# Nanobody mutants against a DUF4258 domain-containing protein

The target is a DUF4258 domain-containing protein from Candidatus Methanoperedens nitroreducens.

Target sequence: MDFDCSQHAEMKLKERKISKSEAEDIIKNPESVFLDIETGNLVAVGERKSRPGHRLIIVYSSGERIKLITVIDTSRMEIIKMREKRGRWVRIK

Starting nanobody, numbered sequentially: EVQLVESGGGVVQPGGSLRLSCVASRIIVSEEVLAWYRQTPGNQRDWLATITTDGSTYYADSVKGRFTVSRDNAKNTVYLQMNSLRPEDTALYYCRDNLGLYWGQGTLVTVSS

Backbone model:
């Protein structure tokens, strides 16, 4: 699968020591997927297997090629719940 | 293999209406998340509308109130009803299975006098 990364996403992957293959695996087999109705971007959420108790939240665009926009490593799901509650992120899986 | 085939594009005057169709094979549209995108030359594909498995619909601000996404499960088809068309709506329109990573081939809409 051809992946592009924004400069911001490349910085986040490096900072968190997340490989592109970890992000790709979650996009291909996510726990959940959301639509950001302000941007049309997709948000894939899945377990970070190398860090128990943590999830990766992968924001990506689904144009001609998948482009990683940013990645969040978190043990708290409050950011997802807040975005859903405010209506910006809507669950699609 | 999954196929999505768009149709219904054409030339229409400003203020006019068109209905686009996306006929799916090898997936069931009511069990997938289908979306409409459009692309103008030199630009990326812009998200327009999504219909989810439970039938909920979501729209980009640029098309709210003018475009309606729907589906007909018996025909395995998703529609985009486009009303009050403007010259800025001229684009190639694509159907997408957002979870299955499949695109249709596109159907051209031209809005001009």

All structures and binding effects here are model predictions, and experiments might show something different.

## N98D

The binder's Asn98, in CDR3, rests against the target's Leu42. With N98D, predicted affinity falls sharply. The mutant has no reliable bound arrangement, so contacts cannot explain the drop. A negative charge may be hard to accommodate in this particular sequence.

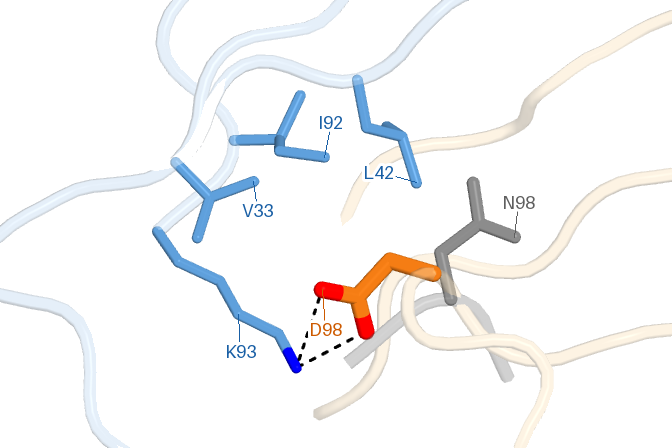
N98D near target Val33, Leu42, Ile92 and Lys93, with the old side chain gray, the new one orange and the target blue. Throughout, dashed lines are the polar contacts of just the one model drawn; some don't hold up in repeat predictions, and the text doesn't count them.

## Y58R

Tyr58 in the binder's CDR2 covers target Leu35, Ile37 and Val90. The bottom line on Y58R is much poorer predicted binding, with no dependable placement on the target. A flexible, charged arginine is probably a poor substitute for a ring on this hydrophobic patch.

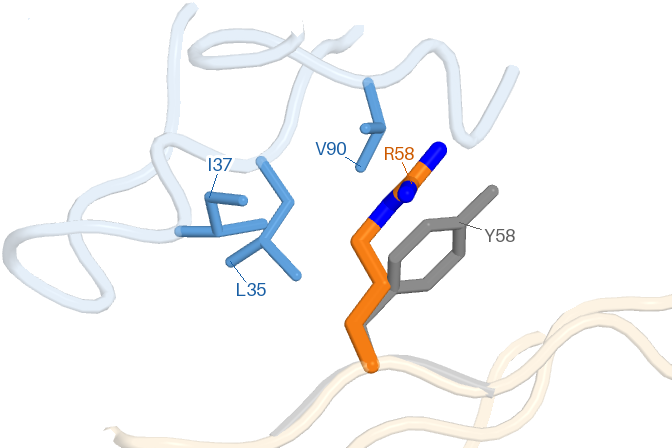
Y58R, overlaid on the earlier design's pose, with target Leu35, Ile37 and Val90.

## T52I and L99R

The binder's Thr52 (CDR2) touches target Ile92, while its Leu99 (CDR3) touches target Val33 and Lys93. Following T52I and L99R, the target is expected to be bound less well than by the parent sequence. The binding geometry is uncertain. Arginine might be repelled by Lys93, but the two mutations are not separated here.

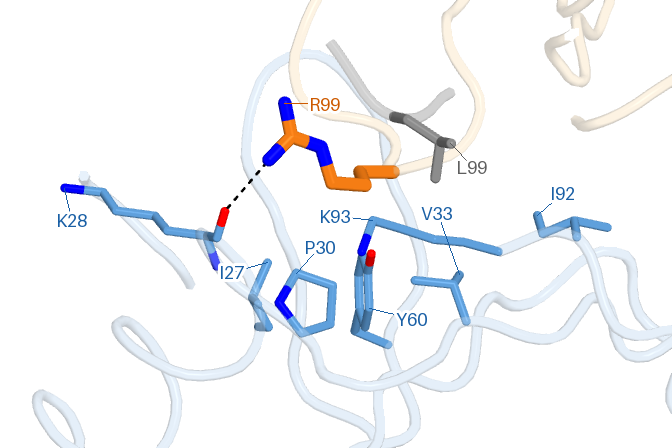
L99R amid target residues including Val33, Ile92 and Lys93.

## T52I and R96K

Binder Thr52 lies against target Ile92, and Arg96 in CDR3 hydrogen-bonds to target Ser62. With T52I and R96K, predicted affinity rises, and this mutant becomes the parent sequence.

Ile52 keeps the Ile92 contact, whereas Lys96 only grazes Ser62. Binder Trp47 also picks up target Thr39, and Leu99 reaches Ile92. Replacing threonine's hydroxyl with hydrocarbon plausibly suits Ile92, although either mutation could be responsible.

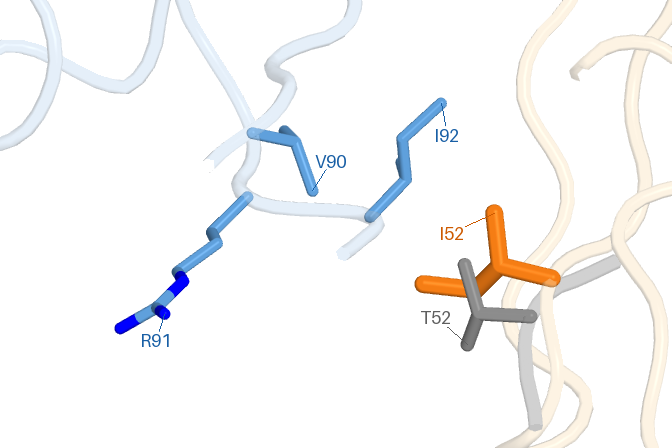
T52I beside target Val90, Arg91 and Ile92.

## I52T and L99Y

Binder Ile52 and Leu99 both contact target Ile92, and Leu99 also meets target Val33 and Lys93. For I52T with L99Y, the prediction is poorer binding. Thr52 hardly reaches Ile92, and Tyr99 retains only Val33 and Lys93. Both positions loosen their hold on Ile92, which may account for the decline.

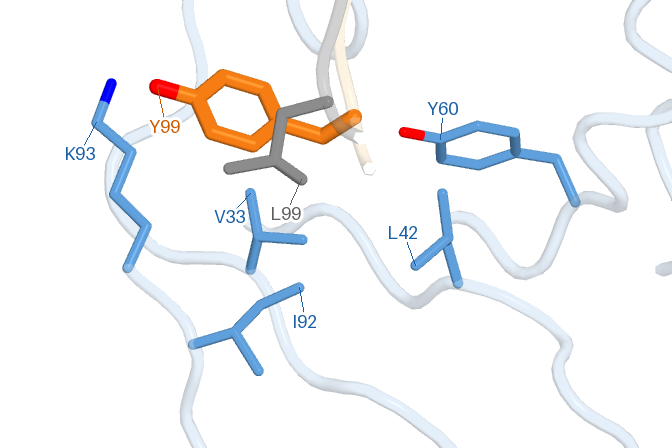
L99Y with target Val33, Leu42, Tyr60, Ile92 and Lys93.

## I52L and Y58M

In the binder's CDR2, Ile52 sits on target Ile92 and Tyr58 on target Leu35, Ile37 and Val90. Following I52L and Y58M, the target is predicted to be held more weakly than by the parent sequence.

Leu52 keeps Ile92, but Met58 misses Ile37. Binder Arg45, Trp47 and Thr50 lose packing against target Glu64, Thr39 and Leu35 respectively, although binder Trp103 gains a hydrogen bond to the backbone of target Gly63. Both replacements are hydrophobic, so shape probably matters too.

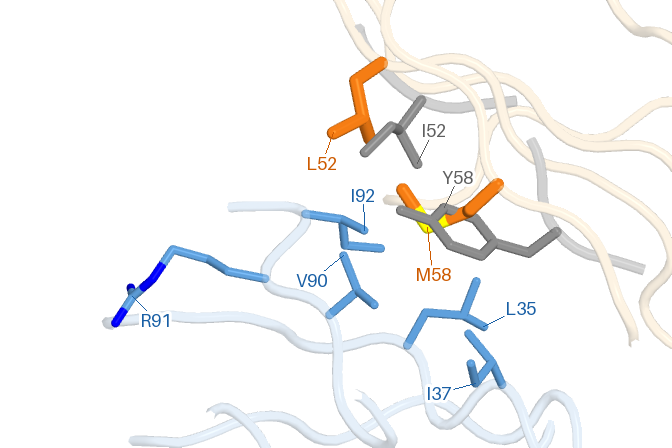
Y58M and I52L facing target Leu35, Ile37, Val90, Arg91 and Ile92.

## Y58G and N98E

Binder Tyr58 spans the target's hydrophobic patch, while Asn98 only brushes target Leu42 and Ser62. With Y58G and N98E, computed affinity drops steeply, and no convincing complex emerges. Glycine removes the side chain covering the patch, and glutamate adds length and charge near Leu42. Either could be costly.

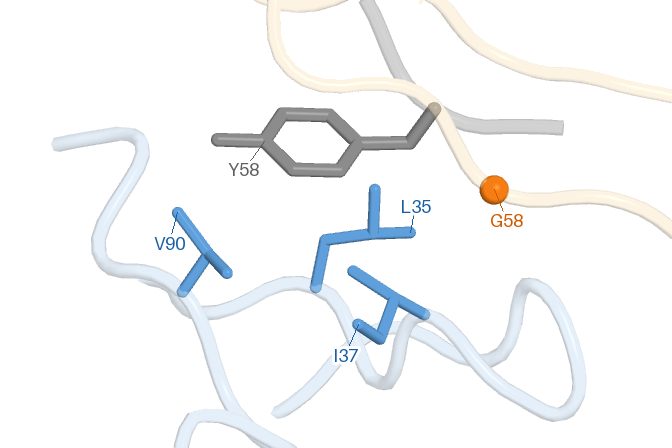
Y58G opposite target Leu35, Ile37 and Val90.

## Y58F and K96F

Binder Tyr58 lies across target Leu35, Ile37 and Val90, and Lys96 sits at the fringe of target Ser62. The net result of Y58F and K96F is essentially unchanged predicted binding, so the parent sequence stays.

Phe58 preserves tyrosine's contacts, suggesting that the hydroxyl is dispensable, and Phe96 leans on Ser62. Shifts elsewhere may cancel out: binder Asn98 gains target Ile92, for example, while Leu99 loses both Ile92 and target Val33.

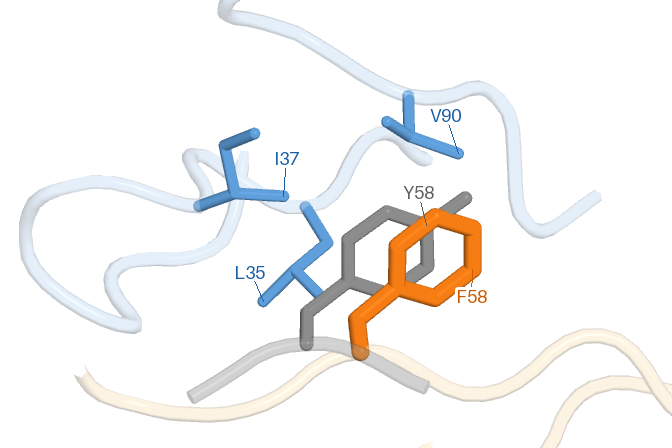
Y58F against target Leu35, Ile37 and Val90.

## Y59F

Tyr59 in the binder's CDR2 makes only glancing contact with target Ile37. Following Y59F, the target is expected to be bound about as well as by the parent sequence, which is retained. Phe59 is equally peripheral, so the hydroxyl probably contributes little. Binder Lys96 settles against target Ser62 without evident benefit.

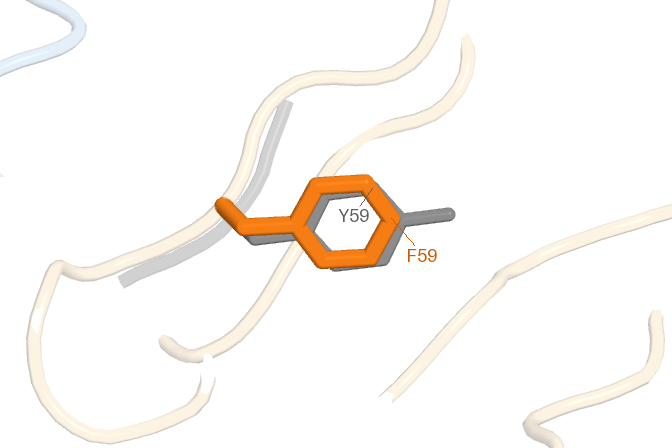
Y59F, with no target residue near enough to draw.

## Y59R

This mutation puts a positive charge in place of binder Tyr59, at the edge of target Ile37. With Y59R, predicted affinity stays about where it was, and the mutation is not kept. Arg59 also just skims Ile37, and binder Lys96 again meets target Ser62. Position 59 seems too marginal for its chemistry to matter much.

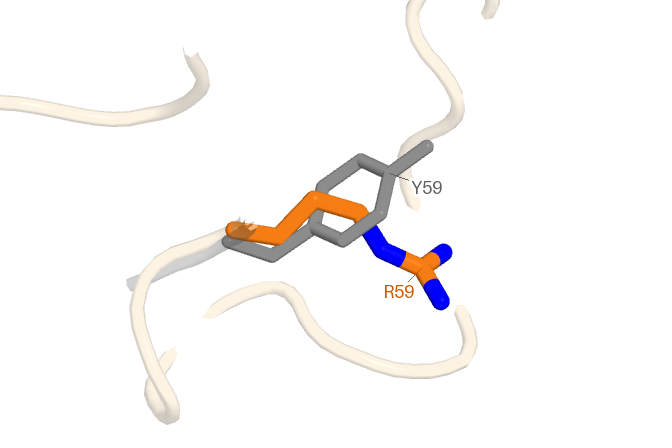
Y59R, with no target residue within drawing range.

## I52Q and L99Y

Binder Ile52 contacts target Ile92, as does Leu99, which also touches target Val33 and Lys93. For I52Q with L99Y, the outcome is far poorer predicted binding and no trustworthy docked structure. The earlier Tyr99 mutant, which had Thr52, suffered less. This suggests that glutamine's longer, polar side chain is especially ill-suited to Ile92.

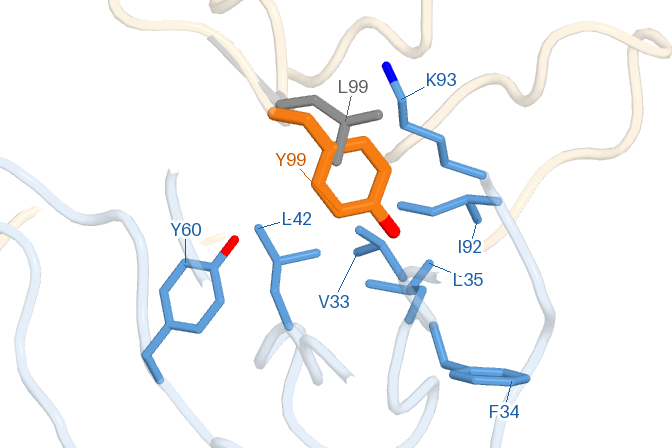
L99Y, superimposed on the earlier design's pose, near target residues including Val33, Ile92 and Lys93.

## V33Y

The binder's own Val33, in CDR1, nestles against target Ile92. Following V33Y, the target is predicted to be bound far less well than by the parent sequence. The mutant cannot be placed with confidence. Tyrosine may simply be too large for the space that valine fills.

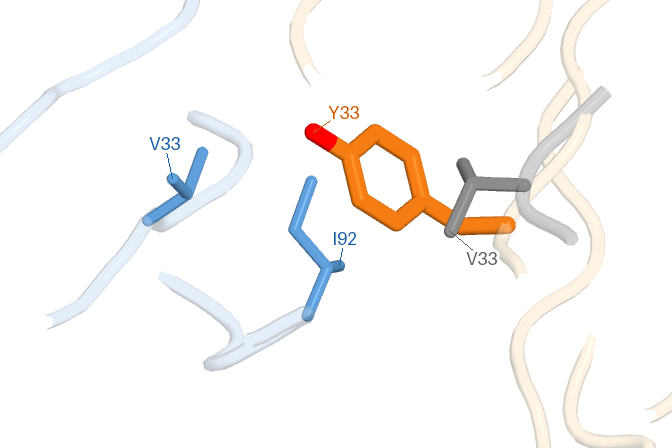
Binder V33Y near the target's Val33 and Ile92.

## Y58Q

Binder Tyr58 presents its ring to target Leu35, Ile37 and Val90. With Y58Q, modelled affinity falls. Gln58 still reaches the same residues, though binder Trp47 loses target Thr39. A polar amide probably gains less from covering hydrophobic side chains than a ring does, even with the same neighbours.

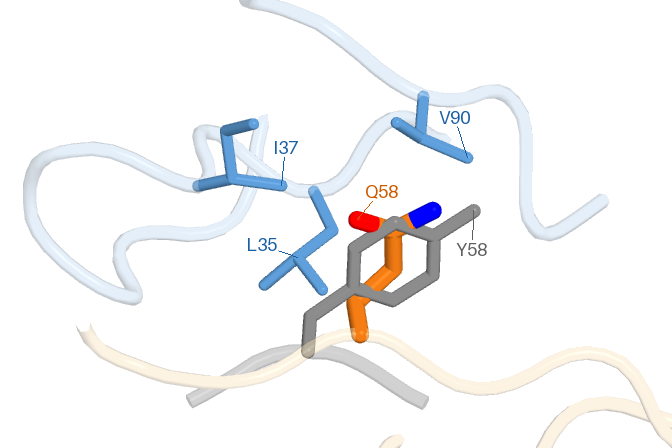
Y58Q alongside target Leu35, Ile37 and Val90.

## N98W

Binder Asn98 lightly touches target Leu42 and Ser62. The bottom line on N98W is much weaker predicted binding, without a well-defined complex. The bulky indole probably does not fit here, so a light contact need not mean there is room to spare.

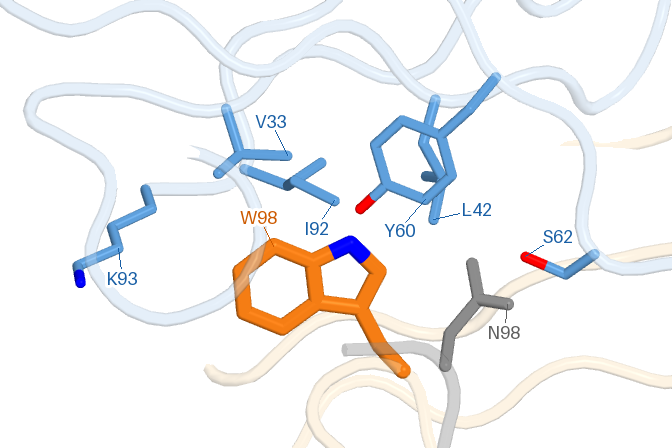
N98W among target residues including Leu42, Tyr60, Ser62 and Ile92.

## L101F

Leu101 in the binder's CDR3 only grazes target Met1. Following L101F, the target is expected to be bound better than by the parent sequence, and the mutation is carried forward.

Phe101 contacts target Met1, the helical residues Ile27 and Lys28, and Ile66 in a loop. Binder Lys96 gains target Ser62, while Trp47 loses target Thr39. The larger ring appears to bridge a mostly hydrophobic surface that leucine scarcely reaches.

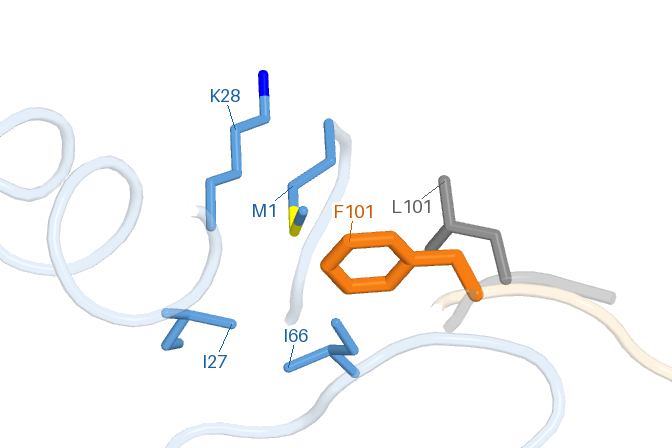
L101F with target Met1, Ile27, Lys28 and Ile66.

## N98I and F101I

Binder Asn98 skims target Leu42, while Phe101 engages target Met1, Ile27, Lys28 and Ile66. With N98I and F101I, predicted affinity is roughly unchanged, and the parent sequence stands.

Ile98 packs against Leu42, but Ile101 has no lasting target contact. Binder Ile52 also loses target Ile92, and Lys96 and Trp103 lose packing on target Ser62. A gain at position 98 might offset these losses, but the contacts do not fully explain the tie.

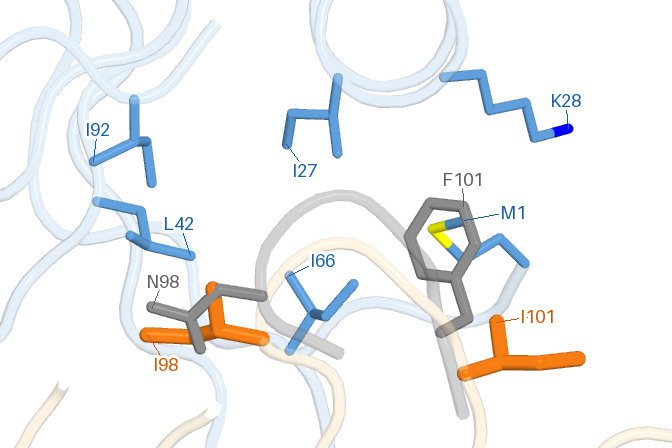
F101I and N98I near target Met1, Ile27, Lys28, Leu42, Ile66 and Ile92.

## N98D with Ile52, Lys96 and Phe101

Binder Asn98, in slight contact with target Leu42, again becomes aspartate, now alongside T52I, R96K and L101F. This time the bottom line on N98D is improved predicted binding, and the mutant becomes the parent sequence.

Asp98 sits more firmly against Leu42, while binder Leu99 loses target Ile92 and Phe101 loses target Lys28. These contacts do not explain why a mutation that was so damaging in the starting nanobody now helps. The intervening mutations may change how CDR3 accommodates the charge.

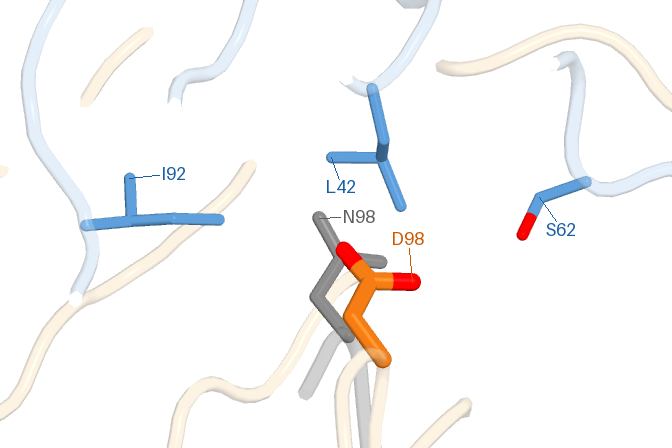
N98D beside target Leu42, Ser62 and Ile92.

## D54S

Asp54 in the binder's CDR2 has no persistent contact with the target. Following D54S, the target is predicted to be bound about as well as before, and the mutation is not adopted. Ser54 also stays clear of the target, which probably explains the tolerance. Binder Trp103 gains a hydrogen bond to the backbone of target Gly63, to no apparent advantage.

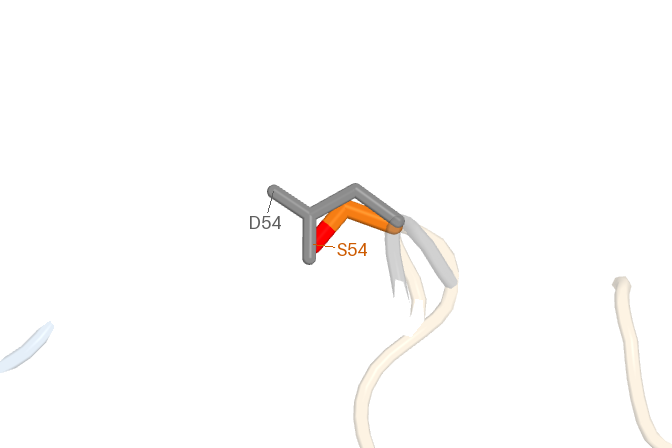
D54S, with no target residue close enough to show.

## I28T and S30R

Neither Ile28 nor Ser30, in the binder's CDR1, touches the target consistently. With I28T and S30R, computed affinity holds about level, leaving the parent sequence in place. Thr28 and Arg30 likewise make no stable contact, although binder Arg45 gains target Gly63. Both positions appear to lie outside the interface.

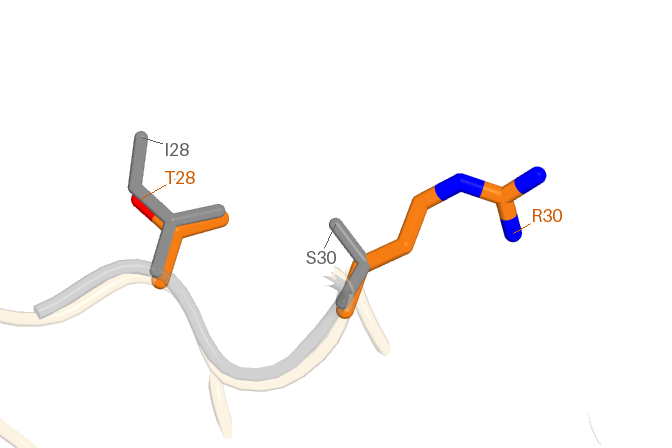
I28T and S30R, with no target residue near enough to appear.

## The resulting design

The best design carries T52I, R96K, N98D and L101F. It is predicted to bind far better than the starting nanobody, with a confidently modelled interface.

Final sequence: EVQLVESGGGVVQPGGSLRLSCVASRIIVSEEVLAWYRQTPGNQRDWLATIITDGSTYYADSVKGRFTVSRDNAKNTVYLQMNSLRPEDTALYYCKDDLGFYWGQGTLVTVSS

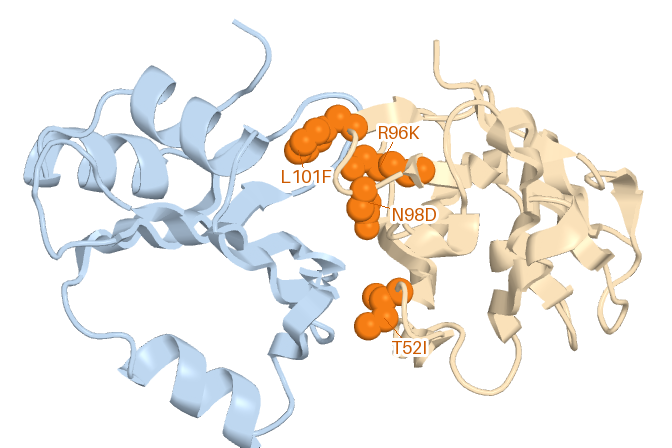
The final complex, with the target pale blue, the binder pale orange and the side chains that differ from the start as orange spheres.

## What this target wants from a binder

The predictions favor closely fitted hydrophobic side chains over the target's strands and neighbouring loops. Target Leu35, Ile37 and Val90 suit an aromatic ring at binder position 58, supported by Trp47 and Thr50. Target Ile92 suits the binder's compact, branched Val33 and Ile52, although Ile52 is only tested together with other mutations. Binder Leu99 covers target Val33 and Lys93, and Phe101 extends the interface to target Ile27 and Ile66.

The target's loop from Ser62 to Glu64 offers polar contacts. Binder Lys96 hydrogen-bonds to Ser62 in the final model, framework Arg45 forms a salt bridge with Glu64, and Tyr37 and Trp103 pack against the loop. Beside target Leu42, aspartate at binder position 98 is favored only in the later background, so it needs rechecking whenever the sequence changes.

The predictions argue against tyrosine at binder position 33, tryptophan at 98, and arginine or glutamine at 58. On evidence from paired mutations, they also discourage glutamine at 52, methionine or glycine at 58, and arginine or tyrosine at 99. The mutations tried at 28, 30, 54 and 59 make little difference to predicted binding.